Biochemist: The target is a ubiquitin-like domain-containing protein from asterids: MVSFTDALCPRNMRVVVEILIGKLFYIQVGNNATVLDLKKKIGAQEKLPVDRLILLMYENLMNENESSLVDYGVEDGSHVYLFFNTQKDGLTHLSPLCNSEPV

The starting nanobody, numbered sequentially, is: DVQLVESGGGLVQAGGSLGLSCAASGTISNIDIMGWYRQAPGKQREMVATSYDDGRKYYADSAKGRFTISRDNAKNTVYLQMNSLKPEDTAVYYCNYLRQNGDSSWSLYWGQGTQVTVSS

The two are predicted to dock like this:
């Protein structure tokens, strides 16, 4: 009873990630993958720090790392926006008008 | 509680210009990312422009060369200057603010939207 349902129920989905507006790439994850699992794969593929990744599916922020992607409505071919803040120290948060020169 | 309020929308002829602004109605500190999105009837909401607090700016291809995002960090206000408007720019425009909380989670704030209609 179970074996033919494996053939009809794909175990993976491919998420379309858009970084920096207009750059698209694909990430393949399991159907039970969490938000954190997706972030880890993005970080490994794009060489980005996982703790700085922000994922937005249309208007919905994917803030709960332990939640499954399907709980956010992610399915095969879903499109998410990736944002990241590459720096959180005080030097990069200074405005250009107040930029202290190299420490 | 923080509410974002967009203003500046309206009806304009093709080739015209509009300036949008978005301000927070409550107290909110240091906003990491401010952005403008739009949603036309029957379409999904799409990014138009994004501004990071370090001065980096990003534009959708449809907006490059015509639209300019700017922000005033002291007022937590973001602006979108739209020039050379086309009927295809007709949409509800939304601002959003993204802020990292002290526990590394993120807060997302959306405005209620302002209608931009570009007549041919």
């Amino acid at each position: 009873m179970v074996s033919f349902t494996d053939a009809l129920c794909p175990r993976n989905m491919r998420v379309v990630v858009e970084i920096l507006i207009g750059k698209l790439f694909y990430i393949q994850v399991g159907n039970n993958a969490t938000v954190l699992d997706l972030k880890k794969k993005i970080g490994a593929q794009e060489k980005l720090p996982v703790d700085r990744l922000i994922l937005l599916m249309y208007e919905n922020l994917m803030n709960e790392n332990e939640s499954s992607l399907v709980d956010y409505g992610v399915e095969d071919g879903s499109h998410v926006y990736l944002f990241f803040n590459t720096q959180k120290d005080g030097l990069t948060h200074l405005s250009p008008l107040c930029n202290s020169e190299p420490v | 509680d923080v509410q974002l309020v967009e203003s500046g929308g309206g009806l304009v002829q093709a080739g015209g210009s509009l300036g949008l602004s978005c301000a927070a109605s409550g107290t909110i500190s240091n906003i990491d990312i401010m952005g403008w999105y739009r949603q036309a009837p029957g379409k999904q909401r799409e990014m138009v422009a994004t501004s990071y607090d370090d001065g980096r700016k990003y534009y959708a291809d449809s907006a490059k060369g015509r639209f300019t995002i700017s922000r005033d960090n002291a007022k937590n206000t973001v602006y979108l200057q739209m020039n050379s408007l086309k009927p295809e720019d007709t949409a509800v425009y939304y601002c959003n603010y993204l802020r990292q909380n002290g526990d590394s989670s993120w807060s997302l704030y959306w405005g209620q939207g302002t209608q931009v209609t570009v007549s041919s």

All structures and binding outcomes here are computed, not measured.

The first step is D32N/T50K/L98F. What do the old residues touch?

Structural biologist: The binder's Asp32 forms a salt bridge with target Lys88, while Thr50 and Leu98 lie against target Phe83. The variant ranks far worse, with no reliable pose. Lysine may fit poorly beside that aromatic ring, but the replacements can't be separated.

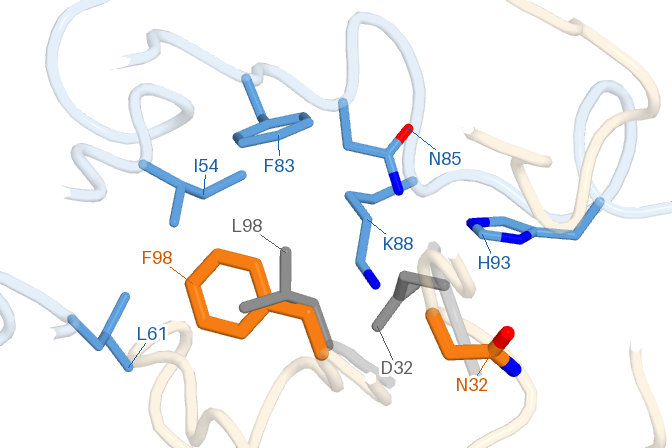
L98F/D32N overlaid on the starting pose near target Phe83 and Lys88, with old side chains gray, new ones orange and target residues blue. These views use one predicted model apiece and draw its polar contacts as dashes; the discussion ignores those that don't recur across predictions.

Biochemist: And T50D/W106L/L108V?

Structural biologist: Besides Thr50, this changes Leu108, which touches target Leu61, and Trp106, which covers target Ile54 and Asn85 and hydrogen-bonds through backbone to Asn63. Predicted affinity is far lower, and the placement is uncertain. Shrinking hydrophobic side chains while putting charge beside target Phe83 probably undermines the packing.

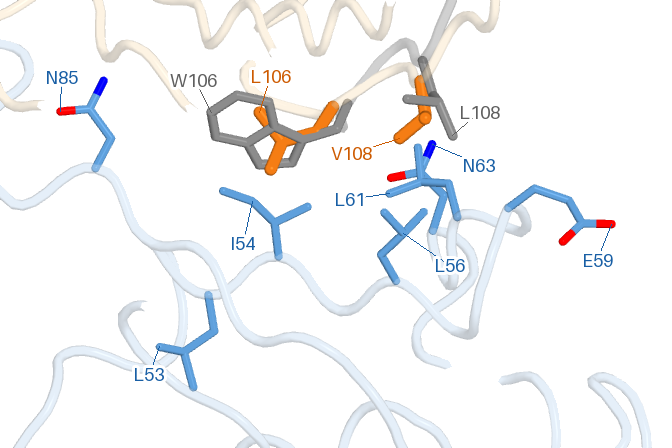
W106L/L108V overlaid on the starting pose near target Ile54, Leu61 and Asn85.

Biochemist: What about Y58I/L98F?

Structural biologist: Binder Tyr58 rests on target Leu20 and Ile21, and Leu98 on Phe83. The ranking is about the same, so the start remains the working design. Ile58 keeps those contacts and Phe98 adds target Leu56, but the pose shifts and binder Tyr52 loses its hydrogen bond to target Phe84. Gains and losses may cancel.

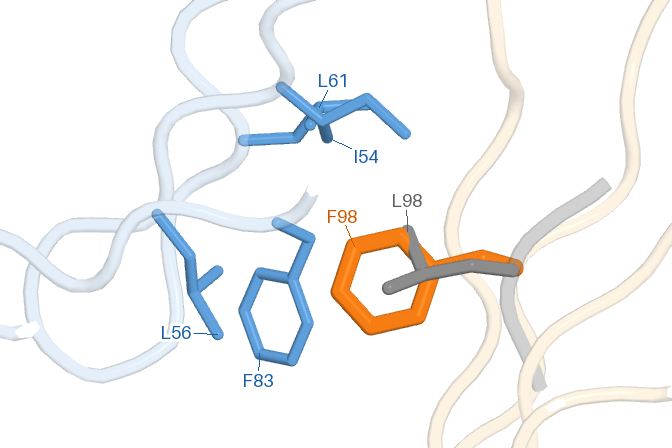
L98F beside target Leu56 and Phe83.

Biochemist: How does D32E/S105T/L108P fare?

Structural biologist: Asp32 pairs with target Lys88, Ser105 grazes Asn63, and Leu108 meets Leu61. This ranks worse, without a dependable pose. Glutamate preserves the charge, so I suspect proline, which restricts the backbone of the CDR3 loop.

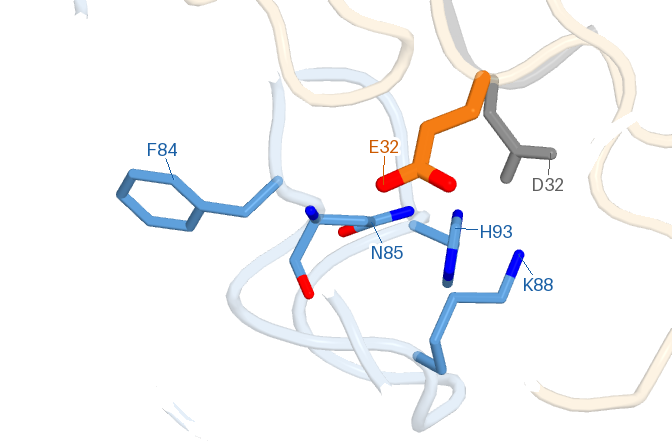
D32E overlaid on the starting pose near target Lys88.

Biochemist: Next is T50I/N96R/L98P/W106Y.

Structural biologist: Thr50 and Leu98 contact target Phe83, Asn96 brushes Leu56, and Trp106 spans Ile54 and Asn85. Predicted affinity falls a long way, and no convincing complex emerges. Arginine and proline plausibly disrupt this hydrophobic patch.

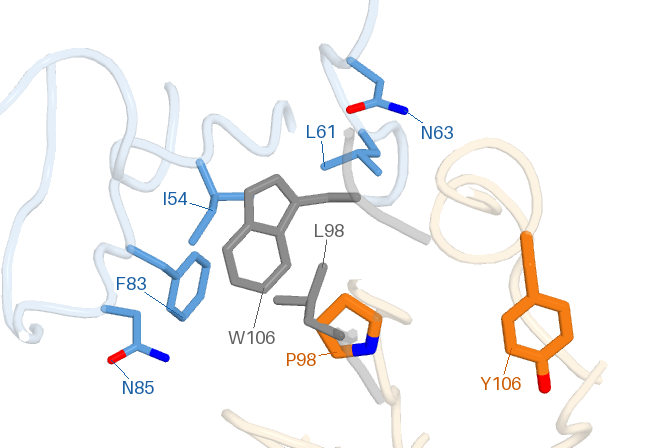
W106Y/L98P overlaid on the starting pose near target Ile54, Phe83 and Asn85.

Biochemist: What happens with N30S/D53S?

Structural biologist: Neither Asn30 in CDR1 nor Asp53 in CDR2 touches the target steadily. The pair ranks better and becomes the working design. The serines make no steady contact either, though binder Ile31 now meets target Gln87. The contacts don't really explain the gain.

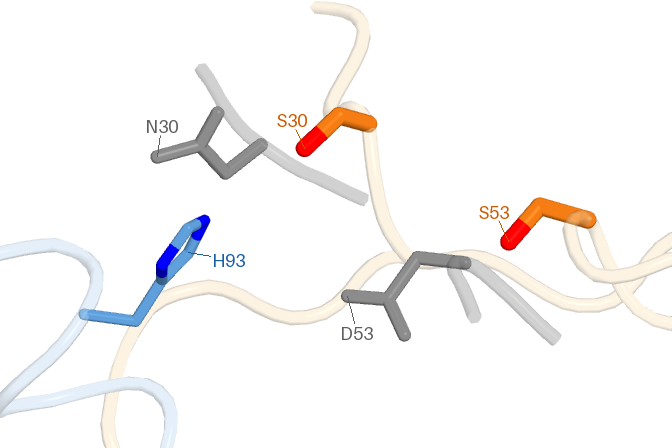
D53S/N30S with target His93.

Biochemist: On that background, T50V/Y58N/L98M/S107R?

Structural biologist: Thr50 here touches target Leu20 and Phe83, and binder Tyr58 touches Leu20 and Ile21. Leu98 meets target Ile54, Leu61 and Phe83, while Ser107 skims Leu61. Predicted affinity is lower. In a shifted pose, Val50 loses contact, Asn58 and Arg107 only graze the target, and Met98 retains just Phe83. Tyr52's hydrogen bond also goes, so a generally looser fit seems responsible.

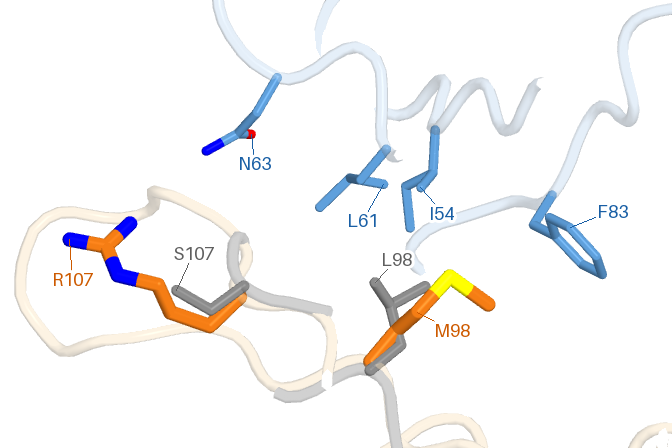
L98M/S107R near target Ile54, Leu61 and Phe83, with the old binder overlaid on the new pose.

Biochemist: And W106D/S107I?

Structural biologist: Trp106 lies across target Ile54 and Asn85, and Ser107 is at the edge of Leu61. It ranks worse. Asp106 keeps the backbone bond to target Asn63 but loses the ring's packing, and Ile107 adds little. That suggests tryptophan's broad surface matters.

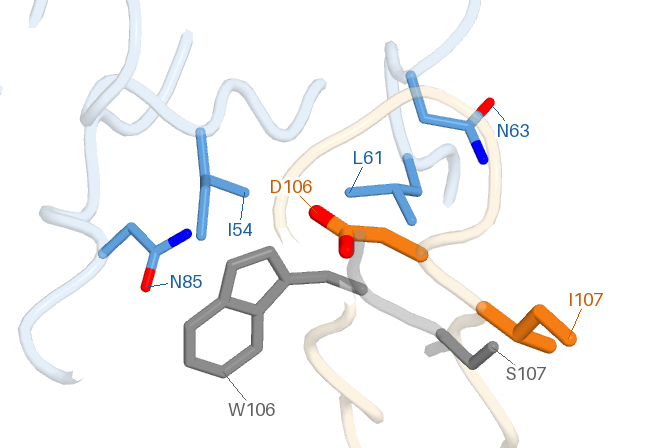
W106D/S107I beside target Ile54, Leu61, Asn63 and Asn85.

Biochemist: What about Y52K/L108F?

Structural biologist: Tyr52 hydrogen-bonds to the backbone of target Phe84, and Leu108 nestles against Leu56 and Leu61. The result ranks far worse, with no trustworthy pose. Lysine may not reproduce tyrosine's bond, or phenylalanine may not fit leucine's space.

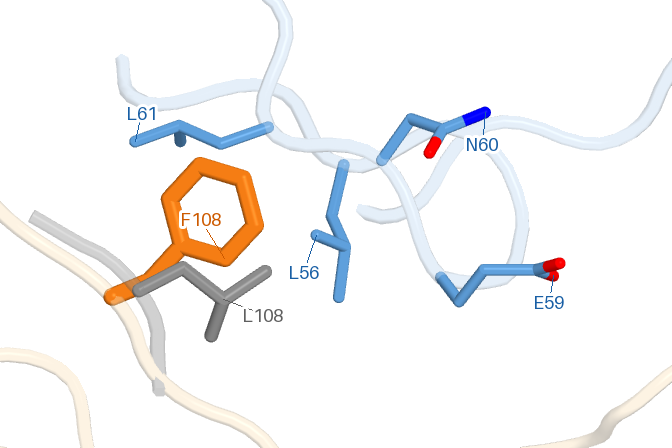
L108F overlaid on the working pose near target Leu56 and Leu61.

Biochemist: Then T50W/D103I/W106L?

Structural biologist: Thr50 sits by target Leu20 and Phe83, Asp103 hardly reaches Asn85, and Trp106 covers Ile54 and Asn85. Predicted affinity is much lower, and the binding mode is unresolved. Crowding at 50 and lost surface at 106 could both contribute.

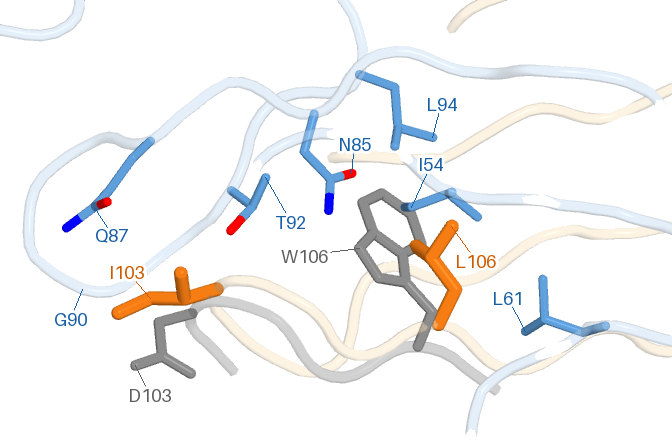
W106L/D103I near target Ile54, Asn85 and Gln87.

Biochemist: And T50L/D103M?

Structural biologist: These are the same threonine and aspartate, with Trp106 left intact. This too ranks far worse and lacks a reliable pose. Every replacement of Thr50 so far accompanies a loss, suggesting a need for a small, uncharged polar residue, though none isolates it.

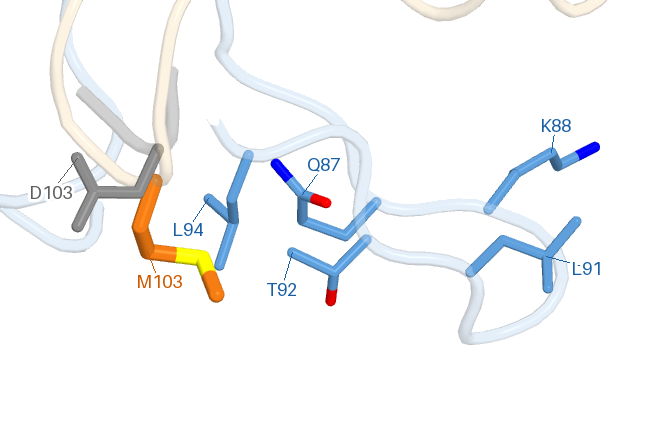
D103M near target Gln87, Lys88 and Leu91.

Biochemist: How about I31N/D54I/R56T?

Structural biologist: Ile31 touches target Gln87, Asp54 has no steady partner, and Arg56 packs and hydrogen-bonds with target Thr86. Predicted affinity is higher, making this the working design. Asn31 keeps Gln87 and adds a hydrogen bond to target Asn85, while the binder's new Ile54 lies against Thr86 and Gln87. Together these apparently outweigh Thr56's loss of contact.

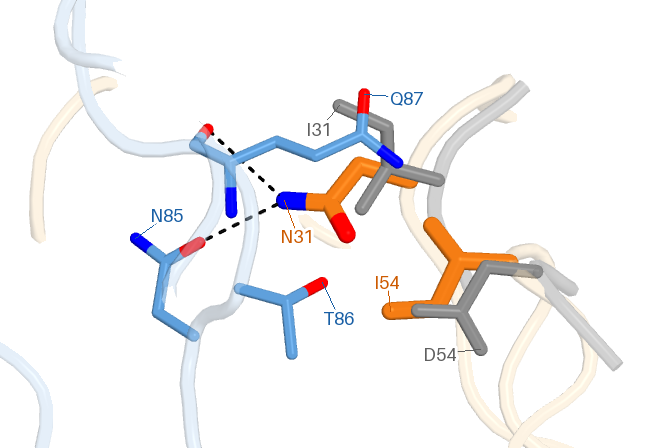
I31N/D54I beside target Asn85, Thr86 and Gln87.

Biochemist: What does N31Y/Y52L/Y58Q do?

Structural biologist: Asn31 bonds to target Asn85. Tyr52 bonds to the Phe84 backbone and touches Thr86, while binder Tyr58 currently has no steady contact. The variant ranks far worse, and its pose is doubtful. Leucine has no side-chain hydrogen-bonding group, and tyrosine may be too long to replace asparagine.

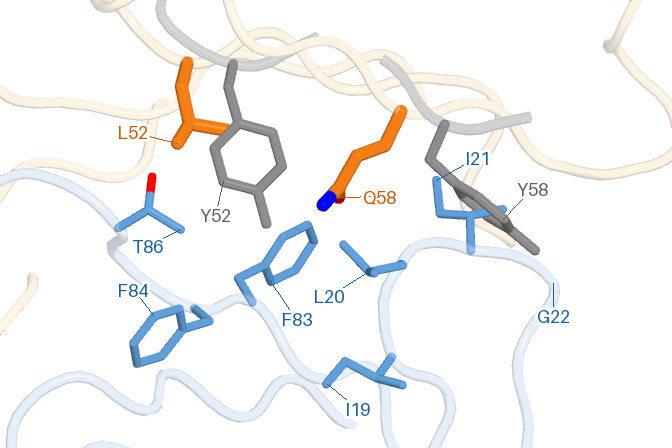
Y58Q/Y52L near target Leu20, Ile21, Phe84 and Thr86.

Biochemist: And D32N/Y59D/L98F/Q100E?

Structural biologist: Asp32 now lacks a steady contact, as does Tyr59. Leu98 meets target Ile54, Leu61 and Phe83, and Gln100 brushes Asn85 and Gln87. This ranks far better and becomes the working design. Phe98 extends the packing to target Leu56 and Glu100 hydrogen-bonds to Asn85, while Asn32 and Asp59 stay clear. Binder Ile54 trades packing on target Thr86 for a backbone bond to it. Fuller hydrophobic coverage and added hydrogen bonds probably share the credit, since L98F brought no gain in its earlier combinations.

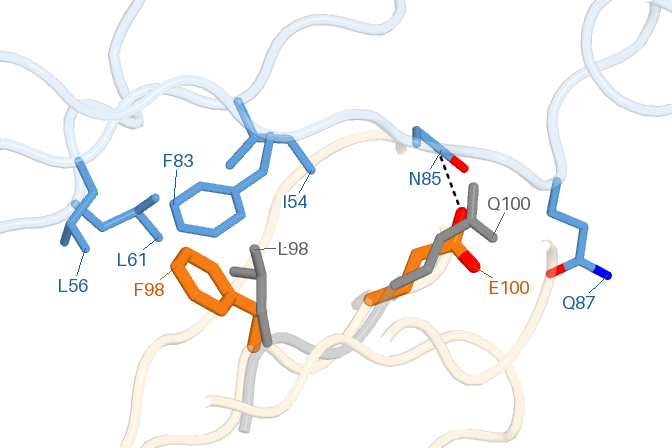
L98F/Q100E beside target Leu56, Phe83 and Asn85.

Biochemist: What about S104Y/W106I/L108M?

Structural biologist: Ser104 hydrogen-bonds to target Lys88, Trp106 covers target Ile54 and Asn85, and Leu108 touches Leu61. Predicted affinity drops sharply, with no settled pose. Losing tryptophan's surface is again a plausible cause, though the other replacements may hurt too.

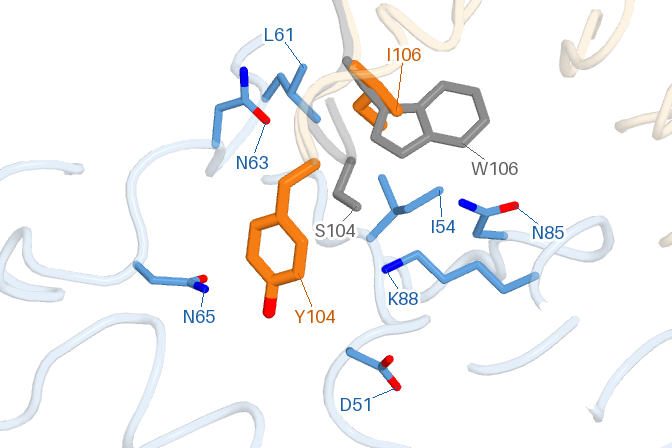
W106I/S104Y overlaid on the working pose near target Ile54, Asn85 and Lys88.

Biochemist: Next, I54D/K57T/F98L.

Structural biologist: Binder Ile54 engages target Thr86 and Gln87, Lys57 has no steady partner, and Phe98 spans target Ile54, Leu56, Leu61 and Phe83. It ranks worse. Asp54 only skims the target, Thr57 stays clear, and Leu98 keeps just Leu61 and Phe83. This supports the larger hydrophobic residues at 54 and 98 without separating their effects.

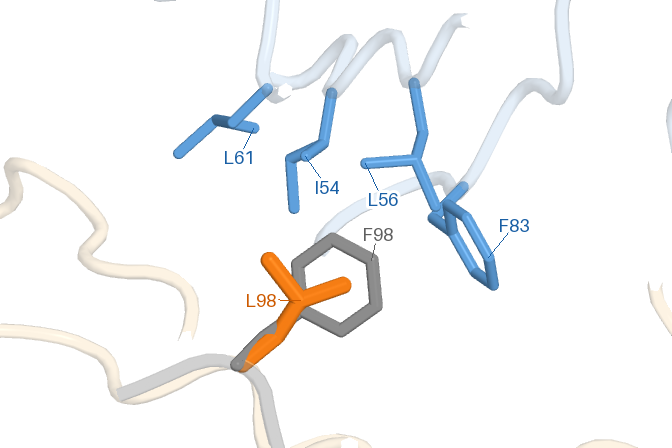
F98L beside target Ile54, Leu56, Leu61 and Phe83.

Biochemist: And Y52L/Y58A?

Structural biologist: Tyr52 lies against target Phe83, Phe84 and Thr86 and bonds to the Phe84 backbone. Binder Tyr58 now touches Thr86 and Pro96. Predicted affinity is far lower. The pose shifts, Leu52 merely grazes target Thr86 and Leu94, and Ala58 loses contact. The salt bridge from binder Arg45 to target Glu59 also disappears, suggesting the tyrosines help orient the whole nanobody.

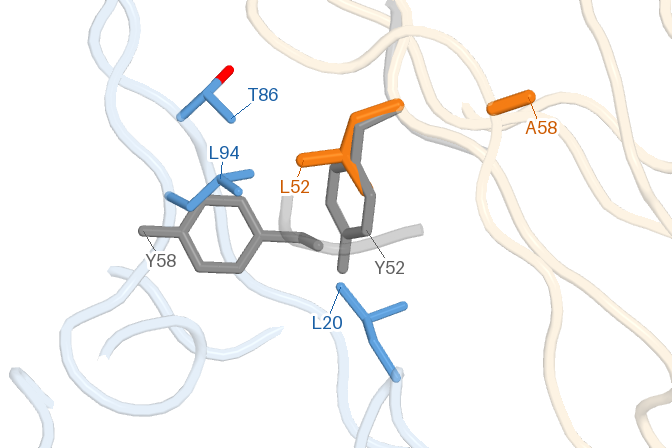
Y58A/Y52L near target Leu20, Thr86 and Leu94, with the old binder overlaid on the new pose.

Biochemist: Which design is best overall?

Structural biologist: The one carrying N30S/I31N/D32N/D53S/D54I/R56T/Y59D/L98F/Q100E ranks far better than the start and has a confidently predicted interface: DVQLVESGGGLVQAGGSLGLSCAASGTISSNNIMGWYRQAPGKQREMVATSYSIGTKYDADSAKGRFTISRDNAKNTVYLQMNSLKPEDTAVYYCNYFRENGDSSWSLYWGQGTQVTVSS

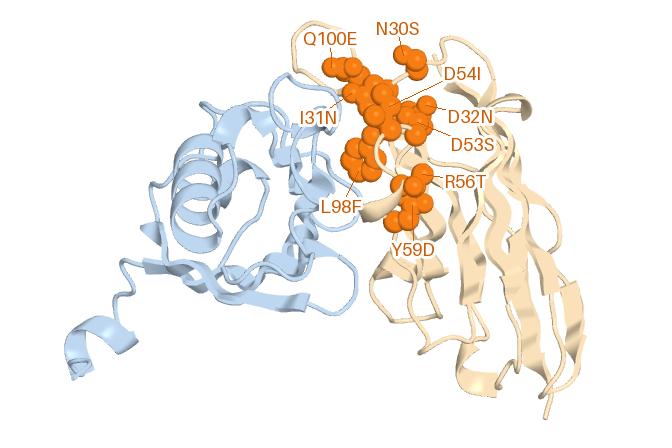
The final complex, with the target pale blue, the binder pale orange and side chains that differ from the start as orange spheres.

Biochemist: So what does this target want from a binder?

Structural biologist: The predictions favor broad hydrophobic coverage of target Ile54, Leu56, Leu61 and Phe83, supplied by the binder's Phe98, Trp106 and Leu108. Framework residues extend the interface: Met47 lies against target Ile21, Tyr81 and Phe83, while Arg45 and Trp110 engage Glu59.

Along target Phe84 to Lys88, they favor hydrogen bonds: Tyr52 to the Phe84 backbone, Asn31 and Glu100 to Asn85, and Ser104 to Lys88. Binder Ile54 adds a backbone bond to Thr86 and packing on Gln87.

They disfavor proline at 98 or 108, smaller side chains at 106, and replacing Thr50, Tyr52 or Leu108. Because the replacements always come in groups, each single-position preference remains an inference.